Target, a PilZ domain-containing protein from a Gammaproteobacteria bacterium: MQMSATENSTQEMRGHSRVEVSEVIRVINRQTGMELGRLVNISDEGFMLLGSQPVSEDNILQLSLEFESGENNTSPIQIGVESLWCHSSNDQTQYWSGFYIIDISDEDLERVRHLTG

Starting binder, a nanobody (VHH) of 118 residues: QVQLQESGGGLVQPGGSLRLSCAASGSINSNYIVGWYRQVPGKERELVATIVGSNLTEFADSARGRFTISRGNAKNTVYLQMNNLKPEDTAVYYCWSLDSLGRGEETWGQGTQVTVSS

The site on the target spans strands and loops. The strands present hydrophobic side chains, including Val40, Met48, Leu50, Trp85 and Trp96, alongside Arg38, Asn41 and His87. The loops add a largely polar rim that includes Arg18, Glu20, Asn90 and Asp91. Residues are numbered sequentially along each chain, without an antibody scheme. All structures and binding changes here come from a computer model, not from experiments.

At the start, the binder's CDR1 hydrogen-bonds to the backbone of target Arg18 and rests on Met48 and Trp96. CDR2 covers target Val40 and Leu50, while CDR3 reaches Asn41, Trp85 and His87. Each step mutates the binder and compares the result with the template, the best design so far.

The first step, p.Ser100Tyr in CDR3, makes predicted binding much weaker. The binder's serine hydrogen-bonds to target Asn41 and lies against Met48, whereas the tyrosine variant cannot be placed on the target with confidence. Tyrosine also has a hydroxyl, but at the far end of a ring, probably too distant to do the same job.

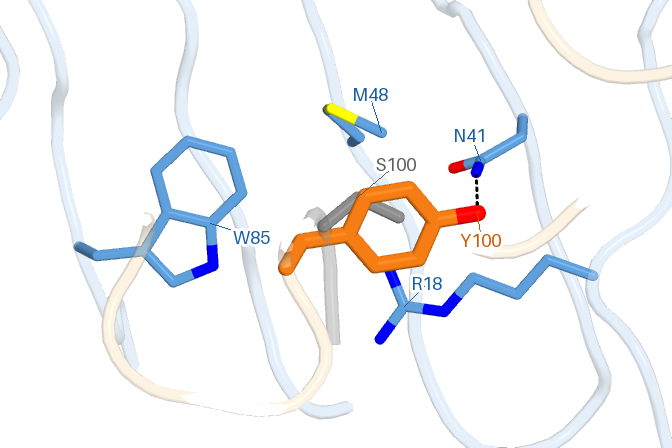
p.Ser100Tyr near target Arg18, Asn41, Met48 and Trp85, with the old side chain gray, the new one orange and target residues blue. Throughout, dashed lines are the polar contacts of just the one model drawn; the discussion ignores those that don't recur across predictions.

At the same position, p.Ser100Trp underperforms in silico. It removes the hydroxyl that bonds to target Asn41, and again no reliable pose emerges. Both aromatic results suggest a spot suited to a small polar residue, although size alone does not explain why tryptophan costs less than tyrosine.

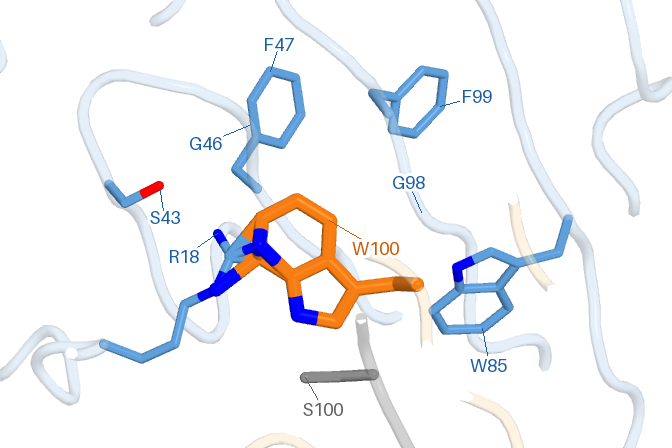
p.Ser100Trp with target Arg18, Ser43, Phe47 and Trp85.

With p.Asn29Leu in CDR1, the nanobody is less likely to bind, by the model. The asparagine has no lasting contact with the target, and the variant's placement is uncertain. Contacts do not explain the loss, though leucine may be a poor match for an exposed loop position.

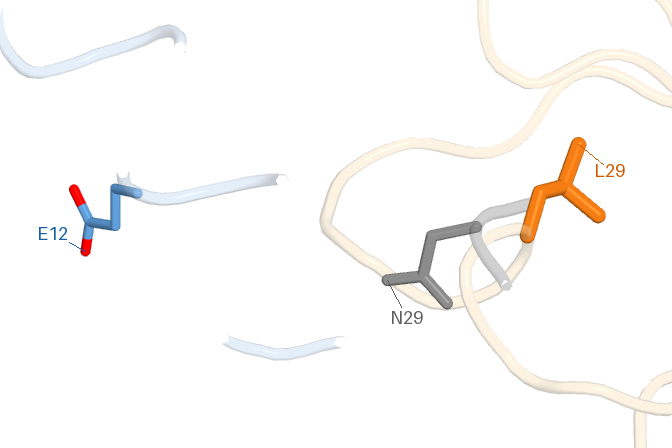
p.Asn29Leu and target Glu12.

Predicted affinity increases with p.Ile33Val, also in CDR1. Valine sits against target Met48 and Trp96 just as isoleucine does, with one carbon fewer. Elsewhere, binder Ser100 gains a hydrogen bond to target Arg18, while binder Ser30 loses its bond to that residue's backbone. The shorter side chain may let the loops settle more comfortably. This variant becomes the template.

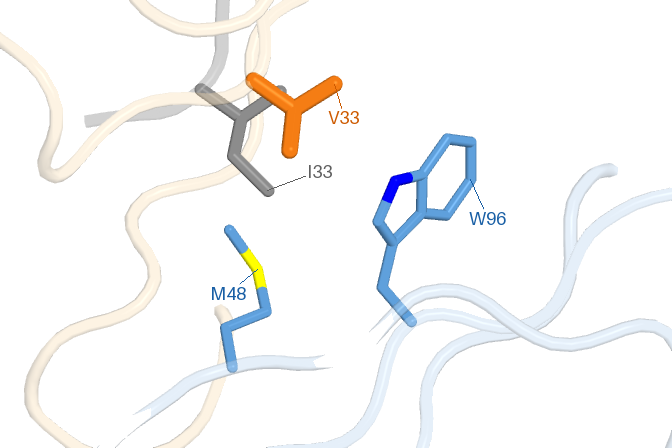
p.Ile33Val beside target Met48 and Trp96.

In CDR3, p.Leu98Tyr brings a large predicted loss. The binder's leucine nestles among target Trp85, His87 and Trp96, and with tyrosine the model finds no convincing arrangement. A cluster of aromatic rings might seem to invite another, but a branched aliphatic side chain probably fits this space better.

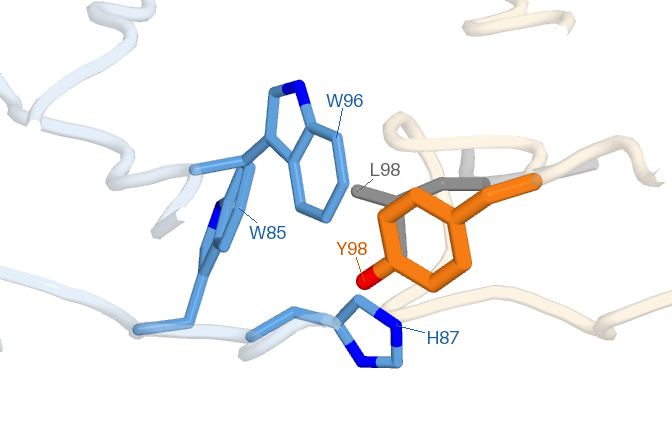
p.Leu98Tyr among target Trp85, His87 and Trp96.

The pair p.Ser54Gln/p.Leu98Phe falls far below the template in silico. Ser54 in CDR2 uses its backbone to hydrogen-bond to target Glu20, and Leu98 contacts the aromatic cluster. The double variant has no dependable pose. Its result is consistent with a ring being unwelcome at 98, but the effects of the two mutations cannot be separated.

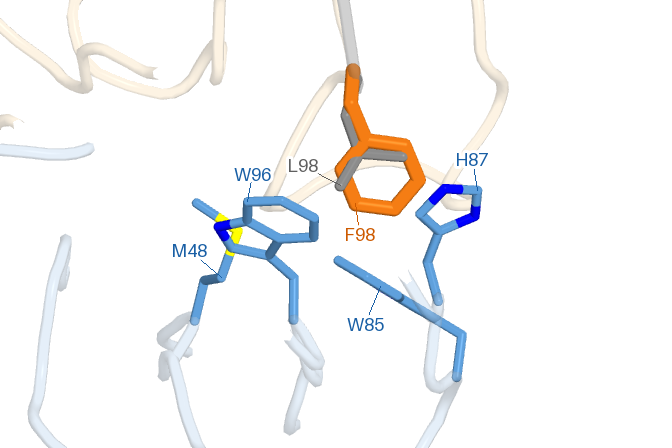
p.Leu98Phe laid onto the template's pose, with target Met48, Trp85, His87 and Trp96.

Back in CDR1, p.Val33Trp weakens predicted binding. Tryptophan keeps valine's partners, target Met48 and Trp96, and extends to Trp85 and His87, but the nanobody shifts. Binder Leu56 and Leu101 find new contacts, while Ser30, Thr50 and Glu58 come away from target Val19, Trp96 and Leu50, respectively. The extra reach of one residue apparently comes at the expense of the overall fit.

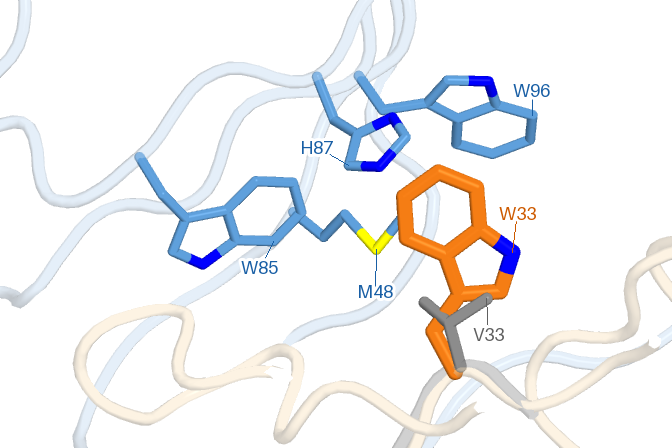
p.Val33Trp with target Met48, Trp85, His87 and Trp96, the old binder laid onto the new pose.

The CDR2 mutation p.Leu56Val outperforms the template in silico. Leucine lies against target Glu20 and Val40, with a backbone hydrogen bond to Glu20. Valine gives up that bond but keeps both neighbors and adds Val21 and Ser22. In the binder's framework, Tyr37 now hydrogen-bonds to the backbone of target Asn90, and the Leu47 backbone to Asp91.

CDR3 adjusts too: binder Arg103 trades a salt bridge with target Asp58 for contact with Trp85, and Gly102 loses a backbone bond to Trp85. A more compact residue at 56 may let the whole binding face seat better. The template now carries Val33 and Val56.

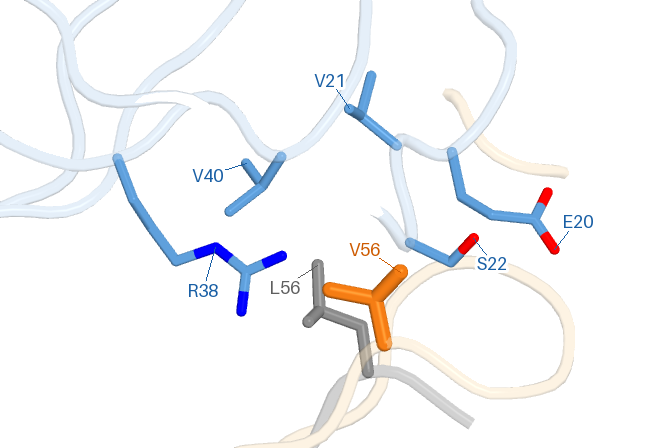
p.Leu56Val with target Glu20, Val21, Ser22, Arg38 and Val40.

Predicted affinity decreases with p.Leu101Arg in CDR3. Leucine leans on target Arg18, whereas arginine contacts Glu12 instead, perhaps repelled by one charge and drawn to the other. Binder Arg103 recovers its salt bridge with target Asp58, but the framework bonds to Asn90 and Asp91 disappear.

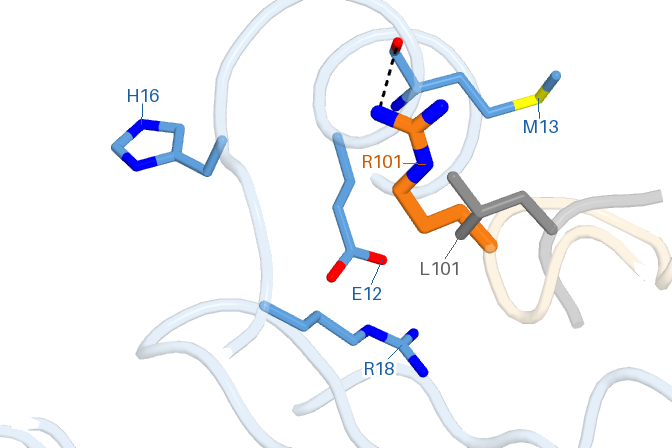
p.Leu101Arg with target Glu12, Met13, His16 and Arg18.

After p.Val52Tyr in CDR2, the design is far less likely to bind, by the model. Valine only grazes target Glu20, Val40 and Asn41, which might suggest room to grow. Yet the tyrosine variant cannot be positioned reliably, so the gap may be too narrow for a ring.

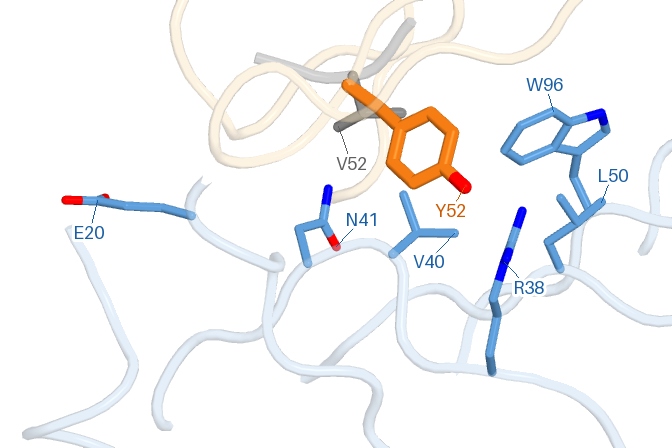
p.Val52Tyr near target Glu20, Arg38, Val40, Asn41, Leu50 and Trp96.

Next door, p.Gly53Arg causes a steep drop in predicted affinity. The glycine just brushes target Glu20. Arginine could in principle pair with that acid, but the model settles on no clear complex. The loop may need glycine's small size or its backbone freedom.

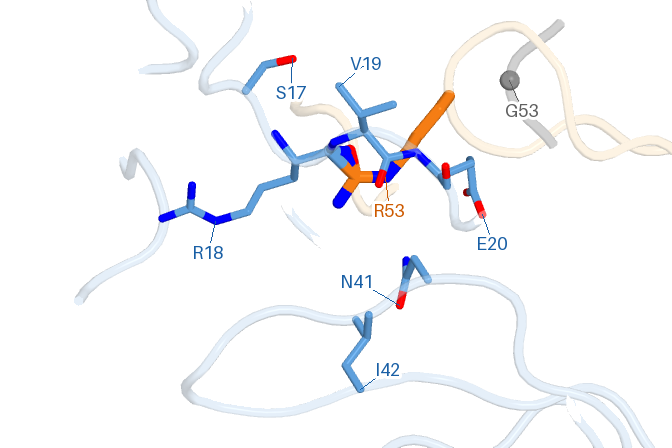
p.Gly53Arg near target Arg18, Val19, Glu20 and Asn41.

The step p.Val33Met gives a large predicted loss. Methionine retains target Trp96 but exchanges Met48 for His87, and the nanobody moves. Binder Val52, Glu58 and Leu101 pick up contacts, while Ser30 loses its hold on target Val19, Glu20 and Asn41. With valine ahead of isoleucine, tryptophan and methionine, position 33 seems to prefer a short, branched side chain.

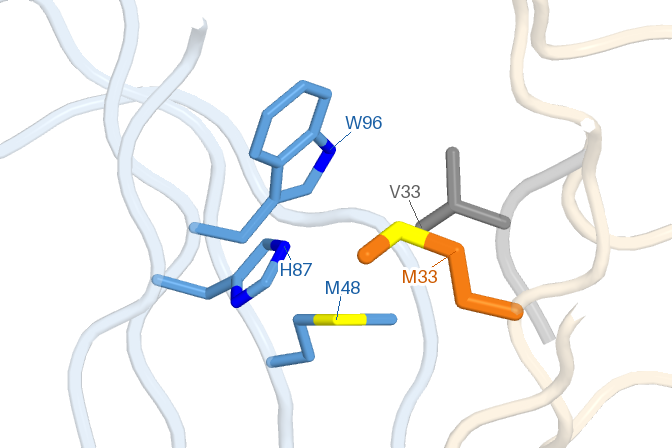
p.Val33Met with target Met48, His87 and Trp96.

Tried again on the current template, p.Ser100Tyr still underperforms badly in silico. Here the serine hydrogen-bonds to target Asn41, lies against Met48 and Trp85, and bonds to Trp85 through its backbone. The tyrosine variant again lacks a trustworthy pose, suggesting that the two valines have made no room for it.

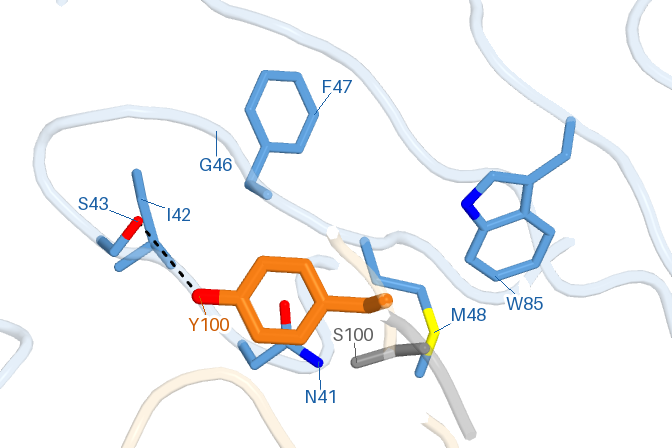
p.Ser100Tyr on the current template, with target Asn41, Ser43, Met48 and Trp85.

For p.Ser54Tyr/p.Gly104Trp, predicted binding is far weaker. In the template, the backbone of Ser54 bonds to target Glu20, and Gly104 in CDR3 makes only glancing contact with Trp85 and His87. The variant's binding mode is unresolved. Either ring could crowd the interface or distort its loop, and this step cannot tell which.

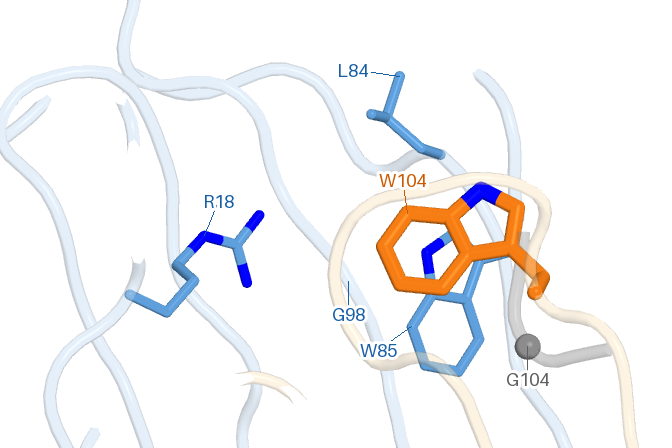
p.Gly104Trp laid onto the template's pose, with target Arg18, Leu84, Trp85 and Gly98.

In CDR1, p.Asn31Lys sharply lowers predicted affinity. Asparagine both touches target Arg18 and hydrogen-bonds to its backbone, while lysine keeps only the touch. The framework bonds to target Asn90 and Asp91 also go, as does binder Arg103's contact with Trp85. Replacing a backbone-bonding amide with a positive charge beside an arginine is a plausible cause.

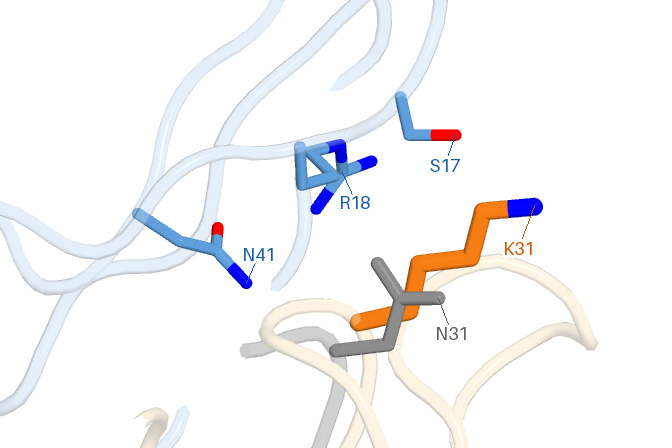
p.Asn31Lys with target Ser17, Arg18 and Asn41.

With p.Ser30Asp, the model rates binding as much less likely. The binder's serine sits against target Val19 and Glu20, hydrogen-bonds to Glu20, and reaches Asn41 with a backbone bond. The aspartate variant yields no firm pose, possibly because it puts one negative charge next to another.

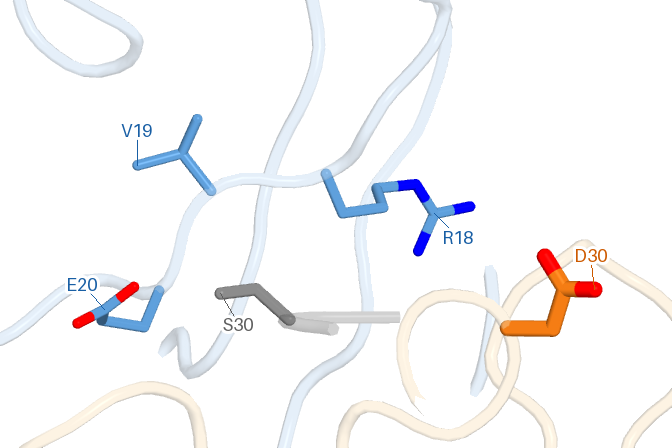
p.Ser30Asp laid onto the template's pose, with target Arg18, Val19 and Glu20.

The CDR2 mutation p.Asn55Gln is a predicted loss. Asparagine skims target Glu20 and Ser22, and the longer glutamine makes fuller contact with both. Binder Thr57 and Glu58 also gain contacts, with target Arg38 and Gln94. However, binder Val56 leaves Glu20 and the framework bonds to Asn90 and Asp91 break, which may outweigh the local gains.

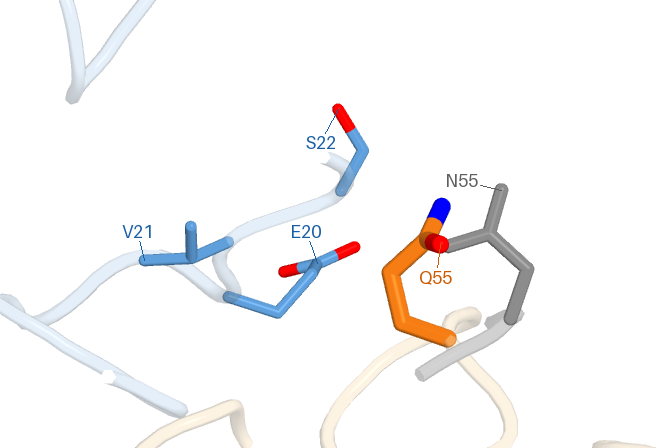
p.Asn55Gln beside target Glu20, Val21 and Ser22.

Predicted binding is essentially unchanged by p.Arg103Lys in CDR3. Both side chains lie against target Trp85, so a long, positively charged residue of either kind seems adequate. The template keeps its arginine.

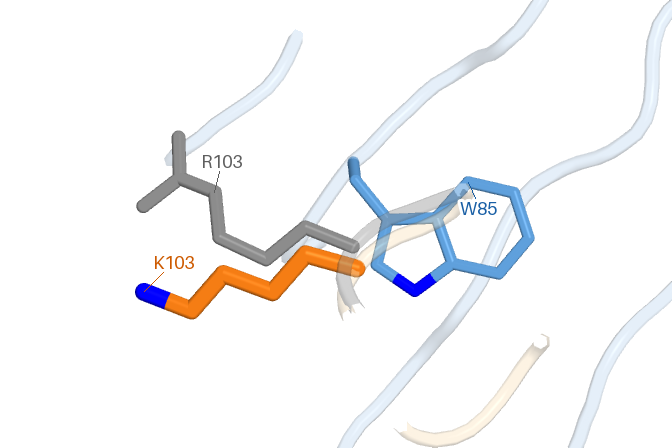
p.Arg103Lys and target Trp85.

With p.Asn29Asp/p.Ser30Ala in CDR1, predicted binding is stronger. Aspartate at 29, like asparagine, has no persistent target contact. Alanine at 30 loses serine's hydrogen bond to target Glu20 but stays against Val19 and Glu20 and keeps the backbone bond to Asn41. The hydroxyl therefore appears dispensable, at least in this pairing. The contacts do not explain the gain, and neither mutation can be credited alone. Both are carried forward.

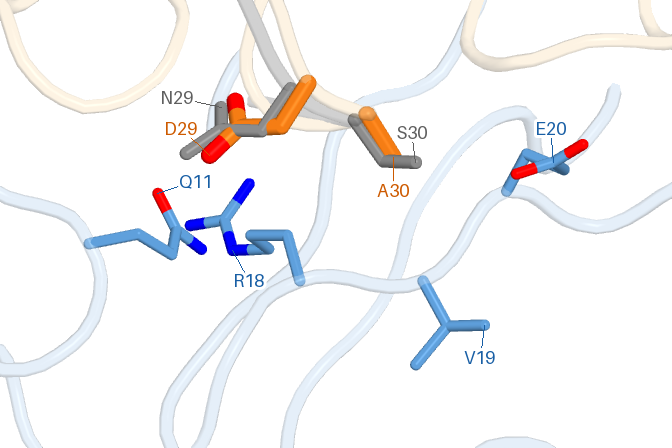
p.Asn29Asp/p.Ser30Ala with target Gln11, Arg18, Val19 and Glu20.

The best design overall is p.Asn29Asp/p.Ser30Ala/p.Ile33Val/p.Leu56Val: QVQLQESGGGLVQPGGSLRLSCAASGSIDANYVVGWYRQVPGKERELVATIVGSNVTEFADSARGRFTISRGNAKNTVYLQMNNLKPEDTAVYYCWSLDSLGRGEETWGQGTQVTVSS

It far outperforms the starting nanobody in silico, and its interface is modelled with confidence.

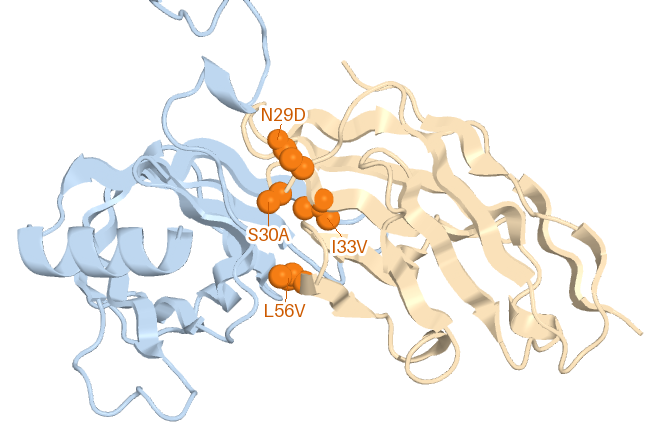
The final complex, with the target pale blue, the binder pale orange and side chains that differ from the start as orange spheres.

Against this target, the predictions favor compact side chains at the center of the interface. Binder position 33 does best with valine against target Met48 and Trp96, and position 56 with valine against Glu20 and Val40. Leucine at 98 suits the cluster of target Trp85, His87 and Trp96. A small, polar serine at 100 hydrogen-bonds to target Arg18 and Asn41 while fitting beside Met48 and Trp85.

Around this core, the model favors a small, uncharged residue at binder position 30, with alanine there and aspartate at 29 the best combination tried. It prefers asparagine at 31 and 55, valine at 52, glycine at 53, and leucine at 101 against target Arg18. Position 103 accepts arginine or lysine over target Trp85. In the final model, binder Asp99 forms a salt bridge with target Arg14, and framework Tyr37 and Leu47 bond to Asn90 and Asp91. No mutation tests these directly, but the framework bonds appear with one predicted gain and vanish in several losses.

The predictions argue against aromatic rings at binder positions 33, 52, 98 and 100, methionine at 33 and leucine at 29. They also disfavor a positive charge at 31, 53 or 101 and a negative charge at 30. Enlarging a side chain to gain contact brings no predicted benefit in these steps, whereas every predicted gain involves making one slightly smaller.